Q: The target is a tail assembly chaperone from Actinomycetes.

Target sequence: MSTENTGYAQFDDLLTPVADVTEDVDLGNGRRVKVRGLTRYELILSGKGTDDATLVERRNLSTCLVEPKLTLAQAERWQKASTPDVIAKVTNAIRRLSGLAEGAAKSDVPGDGDDGS

Starting binder: SNYYEYGVPYFEDPTANLLFDVLFHEVMKELLASYDPEISDEELFEQLRQVMKERMLENGFTEEQADQPFEDPEAREYLKEQMRELLEKHLNQ

Computed backbone of the complex, before any changes:
């Protein structure tokens, strides 16, 4: 039985566990959270049926926070309580881990951060 | 018990909770499009439960999962509040 490498992916190779790649995000108060990126399916769902950017953000926070885990209700309370820069640190990390960072899909230039975040 | 501490994560899988919320908003939009102001909030909630069950089964939830958010007393009450907020928003437009 041959096990030669053909270079093409097998189905199991496609199932890279994106959920296992996480980042700790410092909130600027000595506390940190742990986040993961969205799967492709979750990205589609988070924006489905709505133009409300606040709802989409809420869905992403609730879906992607690994520690602490947040319900949608708790994510909404956080959105109402937080300064914008704290939430942006977290959503920027989610965007990076999801492969959605500015320039990641457009360019091979290393080190380009998104100044507008 | 403290309602917000047990939260409303109906399911262990975050994707399932996300899908539930998407379906909830889609079904509420459909129900409100033909809203009869003579029905009570309880009647609207029962309509919501029935349509949600059908939609959840079509989207890969089990029977037990489809019933779970509506049978847990704390989750049920939270869903009623979400329903009322959407209804109020609809009536004020």

A: All structures and binding outcomes here are computed, and none is measured.

Q: Round one puts asparagine in place of the binder's Leu19, which rests on target Leu45, and glutamate in place of Asp21, which forms a salt bridge with target Arg59 and touches Leu72. True or false: this is predicted to outperform the incumbent, the best design so far.

A: False, it falls far behind, with no reliable pose. Asparagine sacrifices hydrophobic contact and glutamate lengthens the charged side chain; either could be responsible.

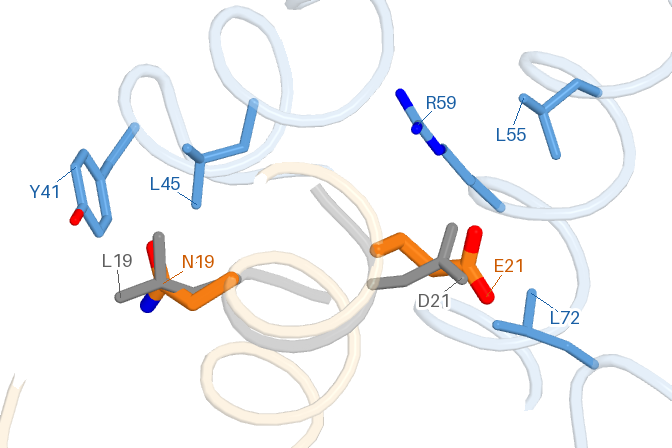
Asn19 and Glu21 near target Leu45, Arg59 and Leu72, with old side chains gray, new ones orange and target residues blue. In every panel, a dashed line is a polar contact in that particular model; some don't hold up in repeat predictions, and the text doesn't count them.

Q: Does predicted binding improve with tryptophan in place of Leu18, which nestles among target Glu42, Leu45, Ser46 and Arg59?

A: No, it declines sharply, and the pose becomes uncertain. The double ring is probably too bulky for this space.

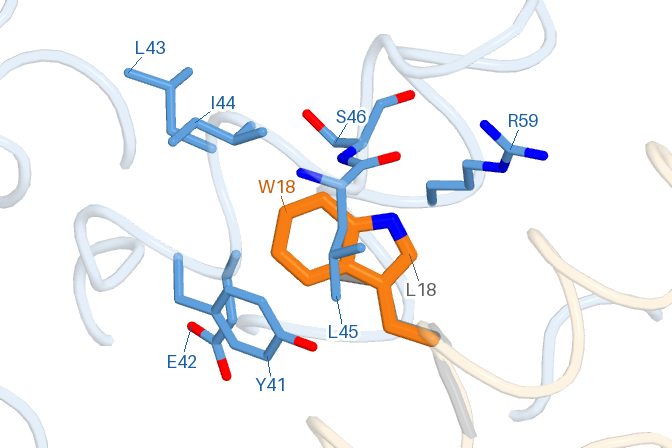
Tryptophan in place of Leu18, overlaid on the earlier pose near target Glu42, Leu45, Ser46 and Arg59.

Q: Take methionine in place of Leu18 and leucine in place of Asp21, both near target Arg59, plus phenylalanine in place of Tyr4, which grazes target Gln74. If built, would this be expected to win?

A: Probably not; it would fall far short, lacking a dependable pose. Leucine cannot form the salt bridge, though the three effects are inseparable.

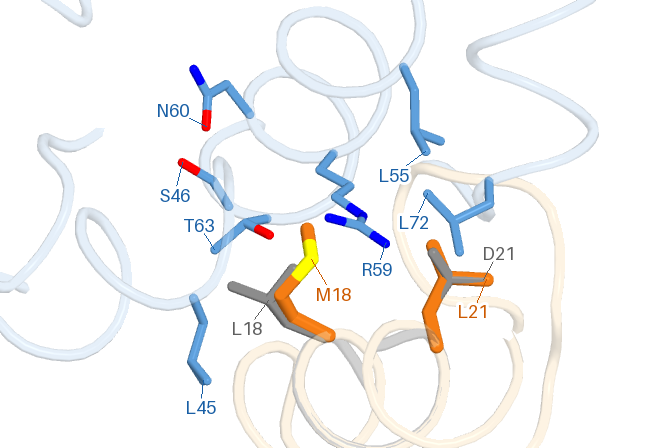
Met18 and Leu21, overlaid on the earlier pose near target Leu45, Arg59 and Leu72.

Q: Next come histidine in place of Leu18, leucine in place of His25, which brushes target Leu55 and Arg59, and glutamate in place of Tyr78, which lies against target Ala73. True or false: the prediction beats the incumbent.

A: False, by a wide margin, and no convincing pose emerges. Polar replacements at 18 and 78 may disrupt packing, but neither is tested alone.

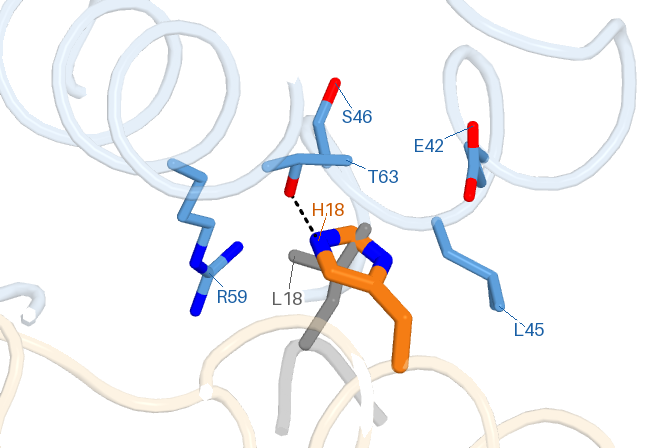
Histidine in place of Leu18, near target Glu42, Leu45 and Arg59.

Q: Is modelled binding better with threonine in place of Val8, alanine in place of Asp21 and tryptophan in place of Tyr78? The originals contact target Thr71, Arg59 with Leu72, and Ala73, respectively.

A: No, it declines. Trp78 keeps the Ala73 contact and binder Tyr6 reaches target Gln74, but Thr8 and Ala21 only skim their partners. The missing salt bridge is a plausible cause.

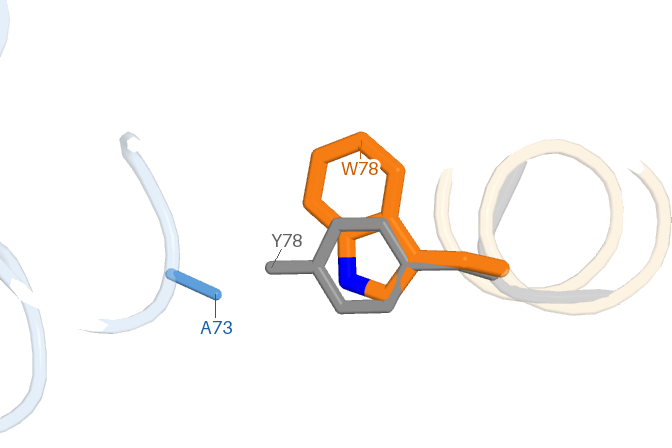
Tryptophan in place of Tyr78, beside target Ala73.

Q: Would glutamine in place of Phe20, which has no lasting target contact, and methionine in place of the salt-bridging Asp21 be expected to win?

A: Probably not; they would fall short. Gln20 stays uninvolved, Met21 touches target Leu72, and binder His25 hydrogen-bonds to target Arg59, apparently a poor exchange for a charge pair.

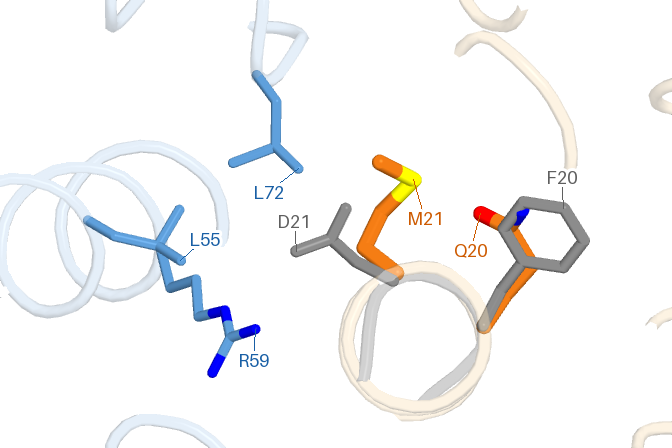
Gln20 and Met21, with target Leu55, Arg59 and Leu72.

Q: Now take alanine in place of Pro9, a loop residue against target Thr71, and glutamine in place of Asp21. True or false: this is predicted to outperform the incumbent.

A: False, it underperforms, without a trustworthy pose. Glutamine lacks the charge that complements target Arg59, although alanine may also loosen the loop.

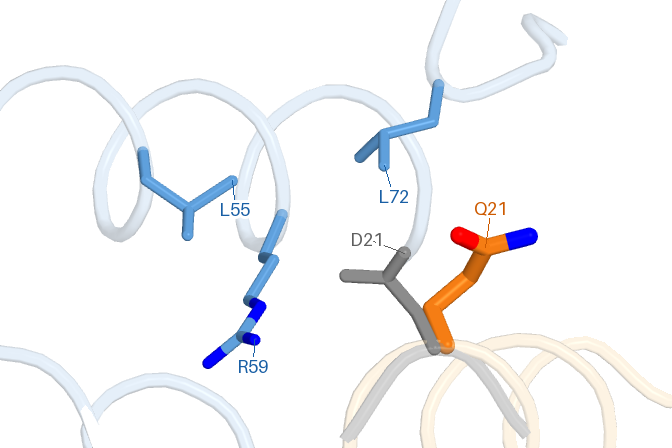
Glutamine in place of Asp21, near target Arg59 and Leu72.

Q: Does methionine in place of Pro9 alone, at that Thr71 contact, improve predicted binding?

A: No, it is on a par, so the incumbent stays. Met9 also leans on target Thr71, suggesting proline's ring is not essential.

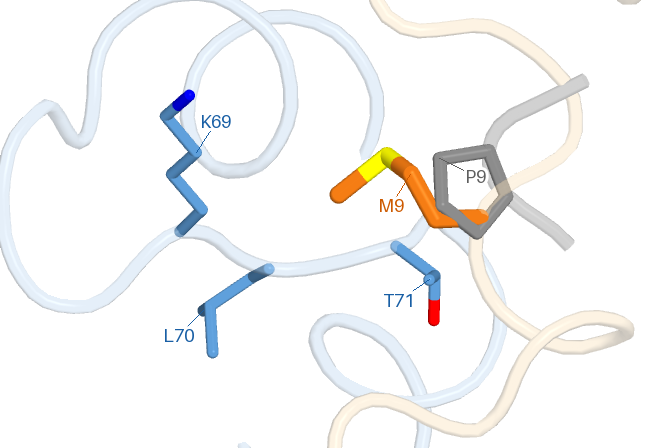
Methionine in place of Pro9, near target Lys69, Leu70 and Thr71.

Q: Binder Phe45, in the third helix, makes no persistent target contact. Would methionine in its place be expected to beat the incumbent?

A: Most likely, yes, and it carries forward. Met45 is also away from the target, while binder Tyr78 gains a hydrogen bond to target Glu76. Any effect is presumably indirect; local contacts do not explain it.

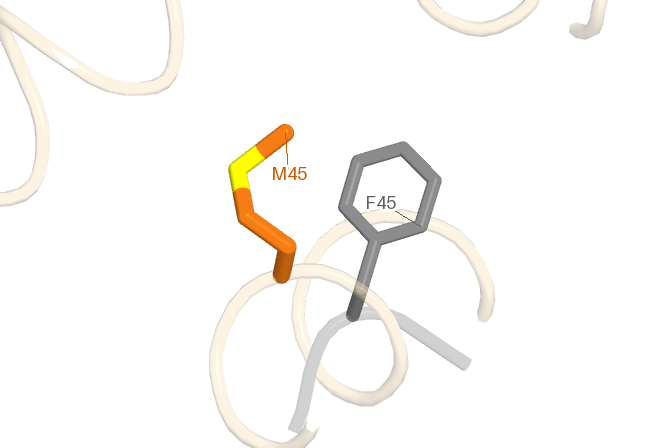
Methionine in place of Phe45, with no target residue close enough to show.

Q: Consider glutamine in place of Asn17, which grazes target Leu72, with glutamine in place of Phe20 and aspartate in place of Glu71, neither a steady contact. True or false: the prediction outperforms the incumbent.

A: True, and all three are kept. Gln17 lies against target Thr71 and Leu72, hydrogen-bonding to Ser62 and the Leu72 backbone. Binder Tyr78 switches its hydrogen bond from target Glu76 to Arg58. Glutamine's extra reach at 17 is a likely explanation, since Gln20 and Asp71 remain out of contact, but it is not isolated.

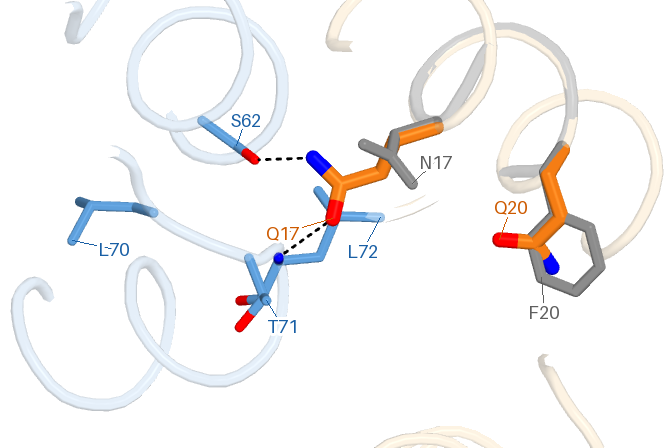
Gln17 and Gln20, with target Ser62, Leu70, Thr71 and Leu72.

Q: Besides bonding to target Arg58, Tyr78 now covers Leu72, Ala73 and Glu76. Does isoleucine in its place improve modelled binding?

A: No, it drops steeply. Ile78 has no stable contact, the pose shifts, and binder Gln17 loses target Leu72. Tyrosine's long ring and hydroxyl appear to hold this side in position.

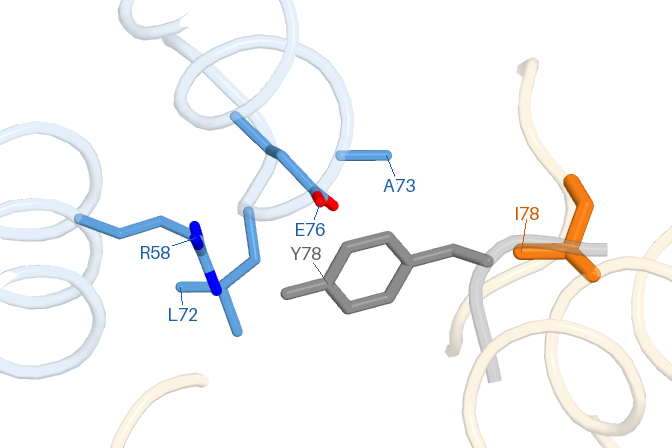
Isoleucine in place of Tyr78, with target Arg58, Leu72, Ala73 and Glu76.

Q: Would asparagine in place of that same Tyr78, plus arginine in place of Glu12, which brushes target Lys69, be expected to win?

A: Probably not; it would fall well short. Neither newcomer holds a contact, the binder shifts, and its Gln82 loses a hydrogen bond to target Glu76. Asparagine can hydrogen-bond but probably lacks the reach.

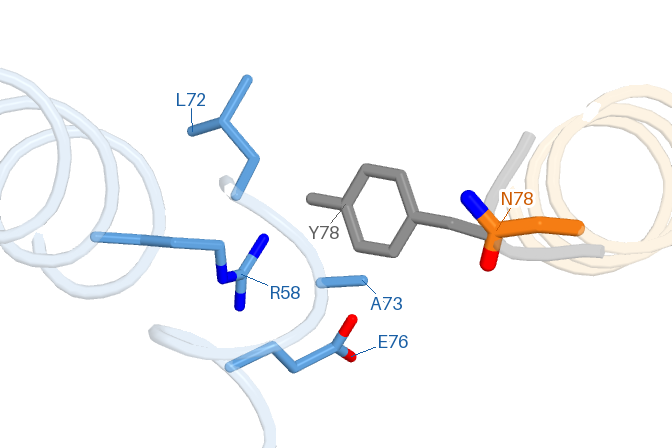
Asparagine in place of Tyr78, with target Arg58, Leu72, Ala73 and Glu76.

Q: This round has arginine in place of Leu19, against target Leu45, and serine in place of Glu38, a loop residue off the interface. True or false: it is predicted to outperform the incumbent.

A: True, and both carry forward. Arg19 lies against target Tyr41, and Ser38 stays out of contact. Binder Phe11 gains target Thr71, while Gln17 loses its Ser62 bond. Unlike the earlier asparagine, arginine offers a long chain and flat charged tip suited to an aromatic ring, though serine may contribute too.

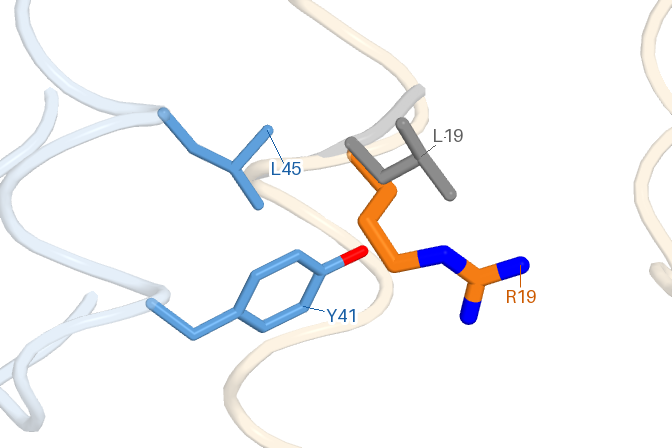
Arginine in place of Leu19, with target Tyr41 and Leu45.

Q: Binder Glu85 sits near the like-charged target Glu76. Does histidine in its place improve predicted binding?

A: No, it is about level, and Glu85 stays. His85 grazes target Asp52, and binder Lys89 moves its salt bridge from target Asp52 to Asp51. The repulsion perhaps costs little.

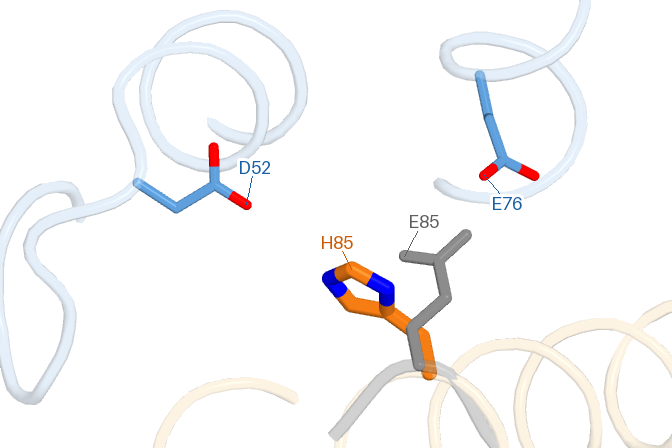
Histidine in place of Glu85, with target Asp52 and Glu76.

Q: Would glycine in place of Asp21, still engaging target Arg59 and Leu72, be expected to beat the incumbent?

A: Probably not; it would trail badly. Gly21 scarcely meets either partner. Binder Glu26 pairs with target Lys48, but Phe11 loses target Thr71 and Lys89 loses Asp52. This lone substitution supports the salt bridge's importance, although glycine may also weaken the helix.

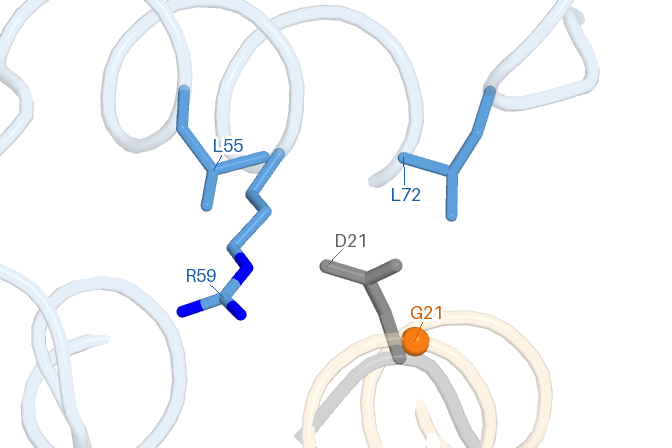
Glycine in place of Asp21, with target Leu55, Arg59 and Leu72.

Q: Take asparagine in place of Gln17, aspartate in place of His25 and methionine in place of Gln82. Gln17 touches target Thr71 and Leu72 and bonds to the Leu70 and Leu72 backbone, His25 rests on target Leu55, and Gln82 bonds to target Arg58 and Glu76. True or false: the prediction outperforms the incumbent.

A: False, it is far worse. Asn17 and Met82 keep only glancing contacts, and binder Phe11 loses target Thr71. Asp25 pairs with target Arg59 and Leu18 gains Ser46, but these seemingly cannot offset the lost hydrogen bonds and packing.

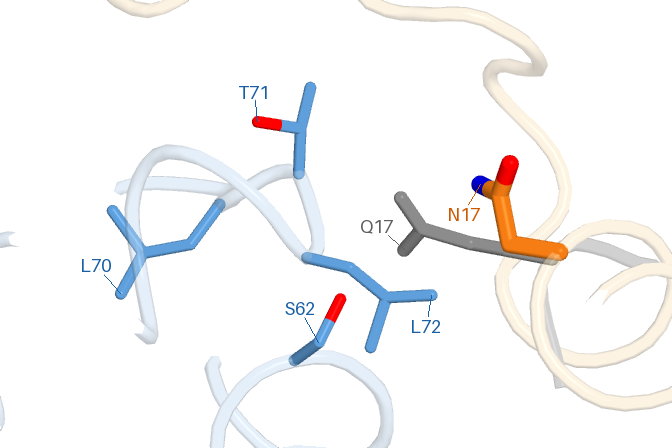
Asparagine in place of Gln17, with target Ser62, Leu70, Thr71 and Leu72.

Q: Which design is best overall?

A: The one carrying Gln17, Arg19, Gln20, Ser38, Met45 and Asp71. It is predicted to bind far better than the start, with a confidently modelled interface.

Final binder: SNYYEYGVPYFEDPTAQLRQDVLFHEVMKELLASYDPSISDEELMEQLRQVMKERMLENGFTEEQADQPFDDPEAREYLKEQMRELLEKHLNQ

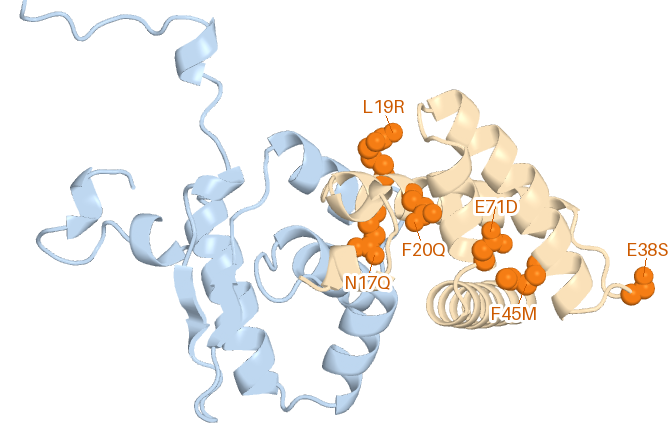
The final complex, with target pale blue, binder pale orange and substituted side chains as orange spheres.

Q: What does this target want from a binder?

A: The predictions favor a second helix offering leucine at 18 to target Glu42, Leu45 and Arg59, and aspartate at 21 to Arg59. With less isolated evidence, they favor glutamine at 17 for the target's Leu70 and Leu72 backbone, and arginine at 19 against Tyr41. From the fifth helix, they favor tyrosine at 78 spanning target Arg58, Leu72, Ala73 and Glu76, probably helped by hydrogen bonds from Gln82.

Positions 9 and 85 look more tolerant. The predictions argue against extra bulk at 18, losing the short acidic side chain at 21, and smaller residues at 78.